The target is the quinol monooxygenase YgiN from Pseudomonadota: MSKIILEGYIVVPDDDLEAVSAELPTHIALTHEEEGCLLFQVTQKPGAPNVFNVYEEFVDQSAFELHQQRVRQSAWGAITTNVERHYTVREQD

The starting binder is a nanobody: QLQLVESGGGLVQAGGSMRLSCAASRNFSGMKVGWHRQAPGKQRELVAKIYREDTYYADSVKGRFTISRDNTKNTVYLQMNSLKVEDTAVYYCAAFDNRKNERYWGQGTQVTVSS

Predicted structure:
Amino acid sequence: MSKIILEGYIVVPDDDLEAVSAELPTHIALTHEEEGCLLFQVTQKPGAPNVFNVYEEFVDQSAFELHQQRVRQSAWGAITTNVERHYTVREQD
Amino acid sequence: QLQLVESGGGLVQAGGSMRLSCAASRNFSGMKVGWHRQAPGKQRELVAKIYREDTYYADSVKGRFTISRDNTKNTVYLQMNSLKVEDTAVYYCAAFDNRKNERYWGQGTQVTVSS
């Protein structure tokens, strides 16, 4: 089974920044509780408050899909509908 | 099979410190390793985990607990400082072998914090 790596950044609209920032700690905690989550890093870019760098590793495709399903049903999913996503997803053997 | 053995638990006064150890029966340096705890009547919760050099801590323990790994001894530690009565729980070591998608648990060690 190949590890899944997601890497890049997101851009949060000004109107959403407060809500997204407030929910981010909960989103991080819930993601780390997922058994298949190996790494999950979301950090605000220095000098660019609306930009968050993202680096994620999941044990396999199934774990990544379970994560995506949980996120779609979560508070994070609801408040990030207008966030621009600039990242790639790749397999690592 | 991987066996995990926790040690270092016991009774401590609030404000005190304690260090838990989790010794593995074989090399687990490539695995995600973490500490969980279960207070009476509550569900088991993640406290801290380490994978490679990256660490994560639950909000309730940030700044007070430190997870570390000594690969030469096949051991993971949990240093617990500024202990509170609400930290009272059985603490479990867990390792996850991401290549085999298998998780291993220790038998747990009791930590009791008295006021």

The site on YgiN combines a helix (I28, A29, H32, E33), strand residues (K3, L38, L39, Q41, E57) and loop residues (M1, E35, C37, V59, D60). Numbering is sequential along each chain and follows no antibody scheme. Every structure and binding outcome described here is computed rather than measured. Each step modifies the reference, the best design so far.

## Step 1: N98A and N101S

In the binder's CDR3, N98 rests against target L38 and V59, while N101 grazes target D60. With N98A and N101S, predicted binding is stronger, and this variant becomes the reference.

A98 keeps the L38 contact, S101 brushes target M1, V59 and D60, and binder Y56 gains target I28. Smaller side chains may let the loop settle more comfortably.

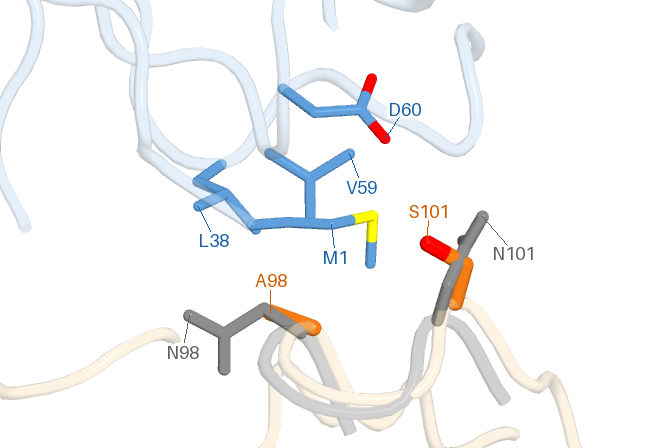
N98A and N101S near target M1, L38, V59 and D60, with old side chains gray, new ones orange and target residues blue. Here and below, any dashes link polar atoms that lie close in one sampled model; the text goes by what most predictions agree on, which may be fewer bonds.

## Step 2: D54G, Y56L and F96Y

In CDR2, D54 touches target L39 and hydrogen-bonds to Q41, while Y56 lies against target I28 and H32. F96 in CDR3 covers target E35, L38 and V59. Computed binding goes down sharply. No reliable pose emerges, so the loss cannot be traced to one substitution.

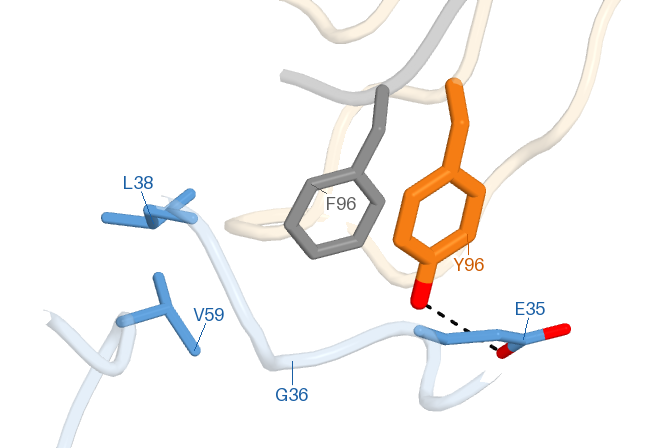
F96Y beside target E35, G36, L38 and V59.

## Step 3: Y56L, R99Q and S101M

Binder Y56 meets the target helix, R99 has no stable contact, and S101 skims the target loops. The variant underperforms badly in silico and cannot be placed with confidence. Y56L is shared with step 2, suggesting that leucine replaces the aromatic ring poorly.

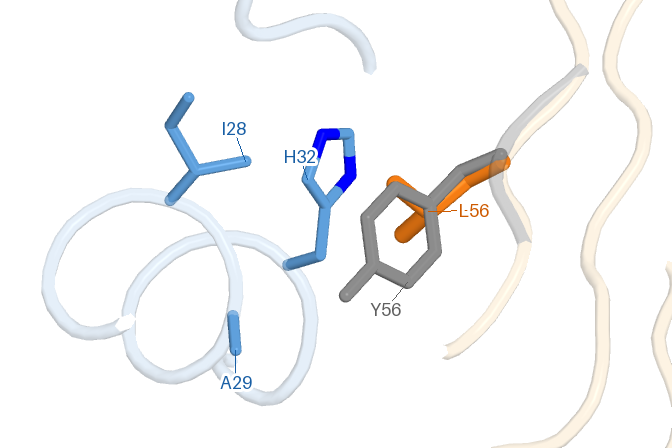
Y56L, overlaid on the reference pose, with target I28, A29 and H32.

## Step 4: Y56R and S101D

Charged residues replace binder Y56, on target I28 and H32, and binder S101, near target D60. Predicted affinity is much lower, with no dependable pose. Arginine may fit the helix poorly, or aspartate may repel D60.

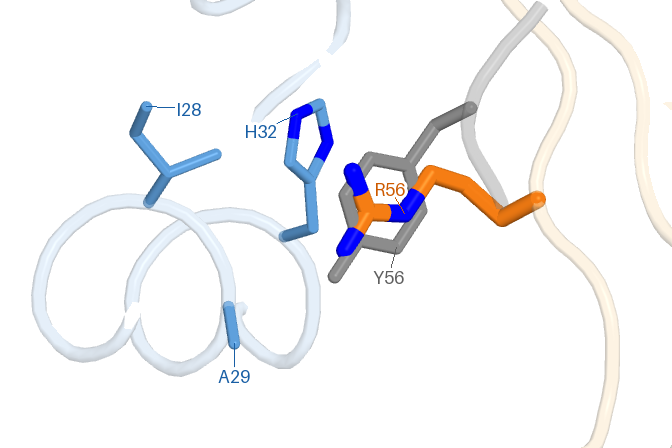
Y56R beside target I28, A29 and H32.

## Step 5: K32Y and R103N

K32 in CDR1 hydrogen-bonds to the target backbone at E35 and C37, and R103 in CDR3 forms a salt bridge with target E35. The pair is computed to be strongly unfavorable. The pose is uncertain, but removing two positive charges near a glutamate is a plausible cost.

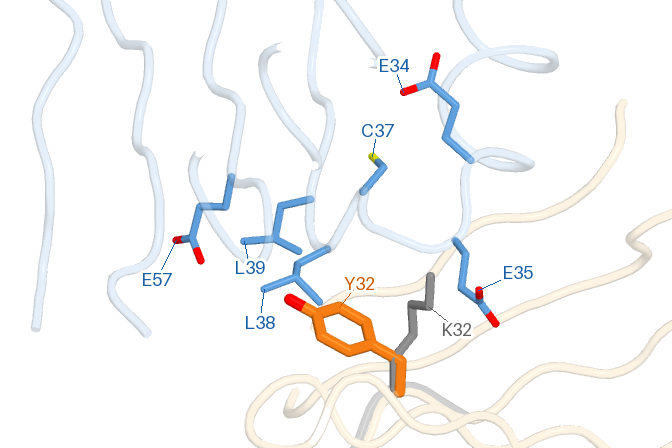
K32Y, overlaid on the reference pose, near target E35, C37 and L38.

## Step 6: D54L and R103H

Binder D54 contacts target L39 and Q41, and binder R103 pairs with target E35. Predicted binding is weaker.

L54 still touches L39 but cannot hydrogen-bond to Q41 through its side chain. H103 trades the salt bridge for a hydrogen bond, and binder Y56 loses target I28. Either polar change could explain the decline.

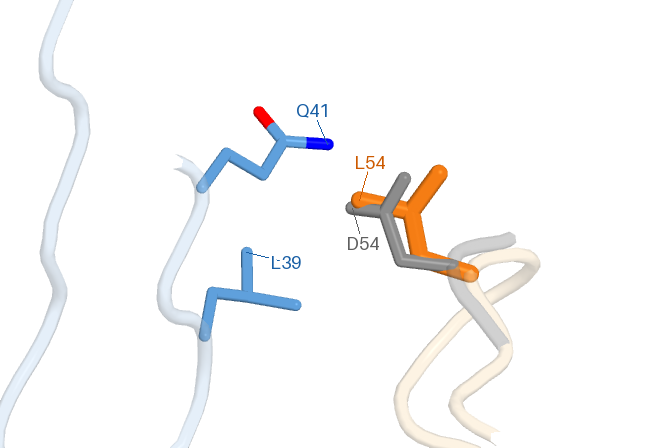
D54L beside target L39 and Q41.

## Step 7: F96T and S101G

Binder F96 lies across target E35, L38 and V59, while S101 makes only glancing contacts. Computed binding is essentially unchanged, and the reference stays.

T96 just reaches E35, G101 just reaches V59, and binder Y56 loses target I28. The phenylalanine ring seems dispensable, unless glycine offsets its loss.

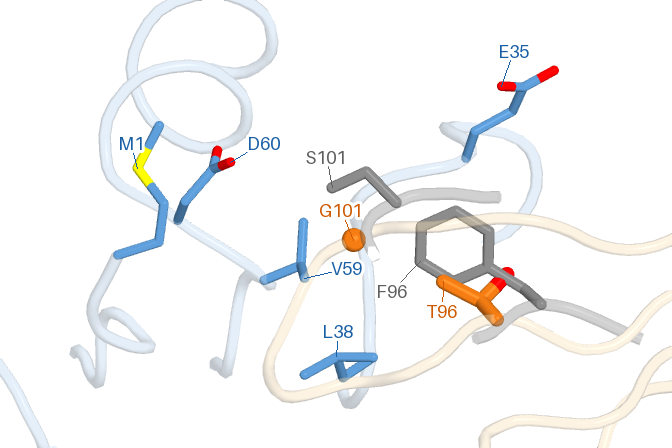
F96T and S101G with target M1, E35, L38, V59 and D60.

## Step 8: K49H and Y56S

K49 in CDR2 leans on target H32 and hydrogen-bonds to its side chain and to the backbone of H32 and C37. Binder Y56 touches the same histidine. Predicted affinity is far lower, and the model finds no convincing pose. Both shorter side chains may fail to reach H32.

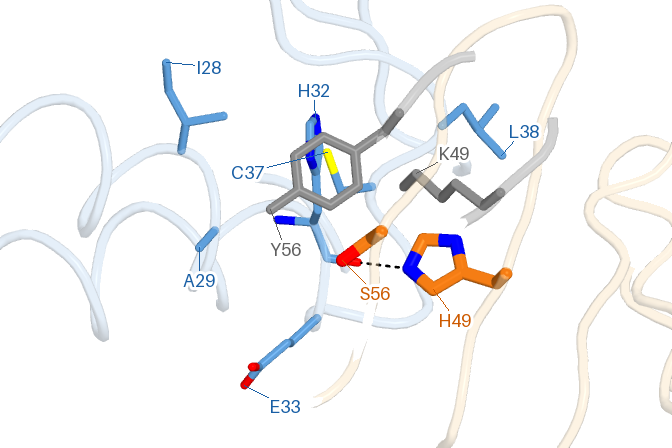
K49H and Y56S near target I28, H32 and C37.

## Step 9: K32A and R52D

Binder K32 bonds to the target backbone at E35 and C37. R52 in CDR2 forms a salt bridge with target E57, close to the like charge of target K3. Computed binding goes down steeply, leaving the pose unresolved. Repulsion between aspartate and E57 may outweigh any attraction to K3.

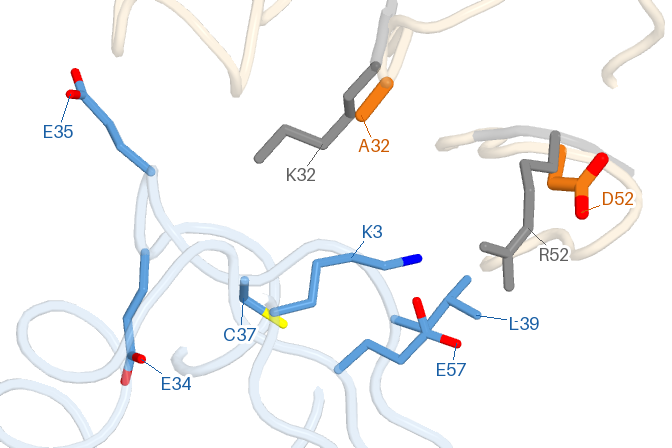
K32A and R52D near target K3, E35, C37 and E57.

## Step 10: F96R and R103N

Binder F96 and R103 both press against target E35, with R103 supplying the salt bridge. This variant underperforms in silico.

R96 takes over the salt bridge but lacks the contact with target L38. N103 hydrogen-bonds to E35, and binder Y51 to target K3. Relocating the charge apparently does not repay what is lost.

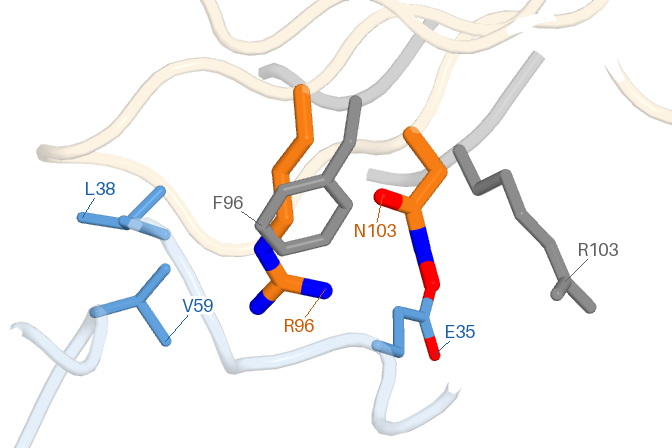
F96R and R103N with target E35, L38 and V59.

## Step 11: Y56Q and A98V

Binder Y56 sits on target I28 and H32, and binder A98 on target L38. Predicted binding is much weaker, with no trustworthy pose. Glutamine lacks the ring's broad surface, though crowding by valine could also contribute.

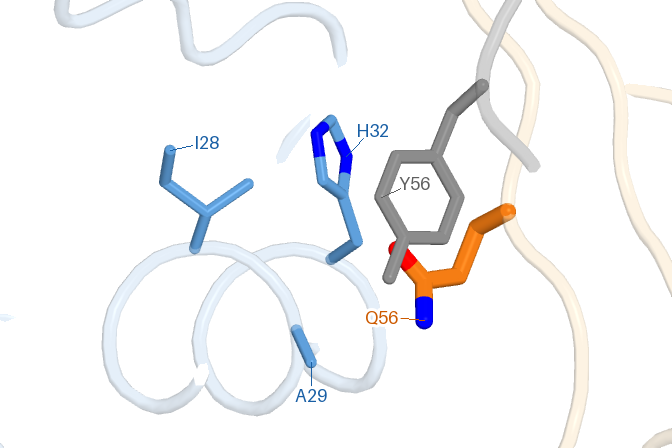
Y56Q beside target I28, A29 and H32.

## Step 12: R52D, Y56M and S101K

These substitutions replace the binder's partner for target E57, its ring on the target helix, and a serine near target D60. Together they are computed to be highly unfavorable, and no clear pose results. Positions 52 and 56 are again suspects, though neither is isolated.

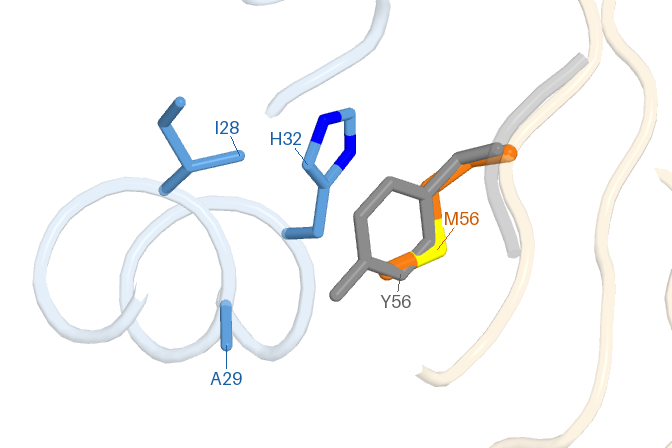
Y56M beside target I28, A29 and H32.

## Step 13: F96I and D97S

Binder F96 contacts target E35, L38 and V59, while its neighbor D97 has no lasting contact. Predicted affinity is higher, making this the new reference.

I96 keeps E35, S97 grazes V59, and binder Y51 gains a hydrogen bond to target K3. Binder Y56 and A98 lose target I28 and L38, respectively. The contacts do not clearly explain the gain, but removing a negative charge near an acidic surface may help.

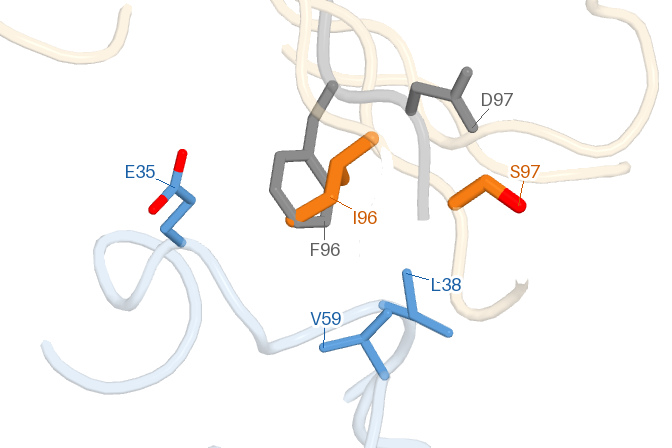
F96I and D97S with target E35, L38 and V59.

## Step 14: Y51L, Y56T and S97K

Y51 in CDR2 covers target L38 and L39 and bonds to K3. Binder Y56 now meets target A29 and H32, and binder S97 skims target V59. Computed binding goes down heavily, without a credible pose. Losing both tyrosines probably strips away much of the packing surface.

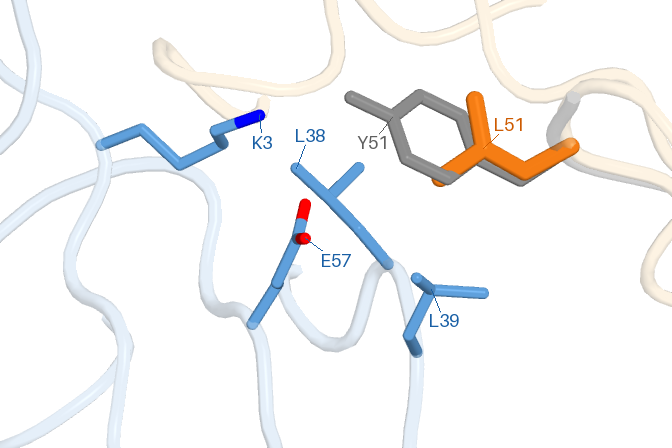
Y51L, overlaid on the reference pose, with target K3, L38, L39 and E57.

## Step 15: M31F, K32A and E102R

Binder K32 bonds to the target backbone at E35 and C37 and touches L38. M31 in CDR1 and E102 in CDR3 have no consistent contacts. The variant outperforms the reference in silico and replaces it.

A32 keeps only L38, and neither F31 nor R102 steadily engages the target. Binder D54 and Y56 gain packing against target Q41 and I28, respectively. The benefit may be indirect, through loop shape or charge. Since K32A is tolerated here, R52D becomes the likelier cause of the loss in step 9.

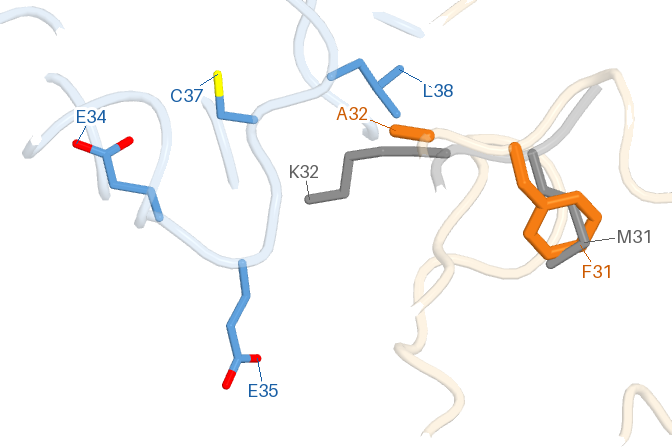
K32A and M31F with target E34, E35, C37 and L38.

## Step 16: D54T, I96T and S101G

Binder D54 engages target L39 and Q41, I96 touches target E35 and V59, and S101 now hydrogen-bonds to target D60. Predicted binding is weaker.

T54 retains only L39, while T96 and G101 make faint contacts. Elsewhere, binder L46 gains a backbone hydrogen bond with target E33, and binder Y51 loses one to target E57 through its side chain. Losing the Q41 and D60 bonds and the isoleucine packing could each matter.

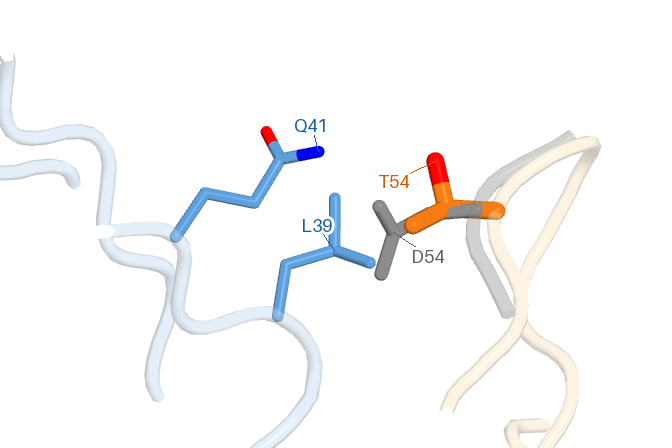
D54T beside target L39 and Q41.

## Step 17: D54T and I96T

Threonine again replaces binder D54, on target L39 and Q41, and binder I96, on target E35 and V59, but S101 stays. Predicted affinity is lower than the reference's.

T54 loses Q41 and T96 makes only light contact, so the decline does not require S101G. Threonine at 96 is tolerated in step 7, which points toward D54T, although the background differs.

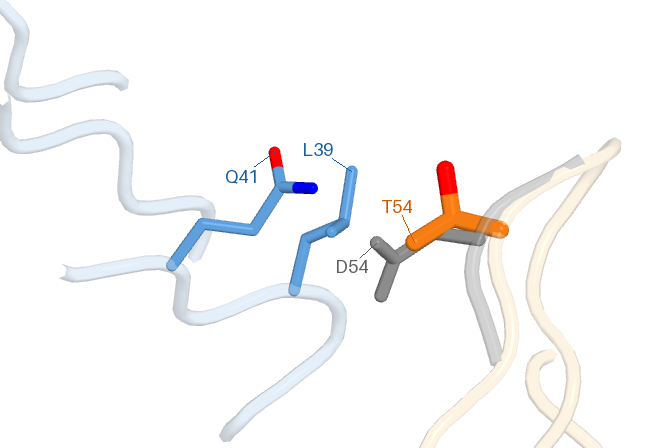
D54T with target L39 and Q41.

## The final design

The best design is the reference from step 15, which carries M31F, K32A, F96I, D97S, N98A, N101S and E102R and has far stronger predicted binding than the start: QLQLVESGGGLVQAGGSMRLSCAASRNFSGFAVGWHRQAPGKQRELVAKIYREDTYYADSVKGRFTISRDNTKNTVYLQMNSLKVEDTAVYYCAAISARKSRRYWGQGTQVTVSS

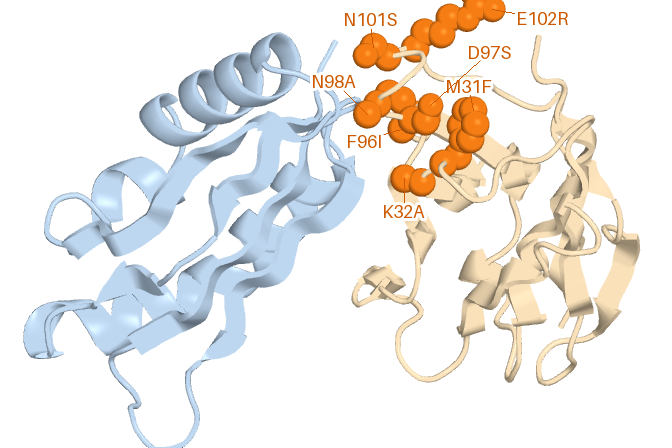
The final complex, with the target pale blue, the binder pale orange and the substituted side chains as orange spheres.

The predictions favor an intact CDR2 on the binder. K49 donates hydrogen bonds to target H32 and C37, Y51 covers target L38 and L39 while bonding to K3 and E57, R52 pairs with target E57, D54 bonds to target Q41, and Y56 lays a ring against the target helix. Every variant lacking Y56 fares far worse in silico, although each also carries other substitutions.

In CDR3, they favor a medium hydrophobic side chain at 96 against target E35 and V59, small neutral residues at 97 and 98, serine at 101 for target D60, and arginine at 103 beside target E35. Alanine serves at binder position 32 when accompanied by F31 and R102. Because the substitutions come in groups, these preferences remain inferences. On that evidence, the changes to avoid are removing the CDR2 tyrosines, shortening K49, making position 52 acidic, giving up the bond to target Q41, and replacing R103.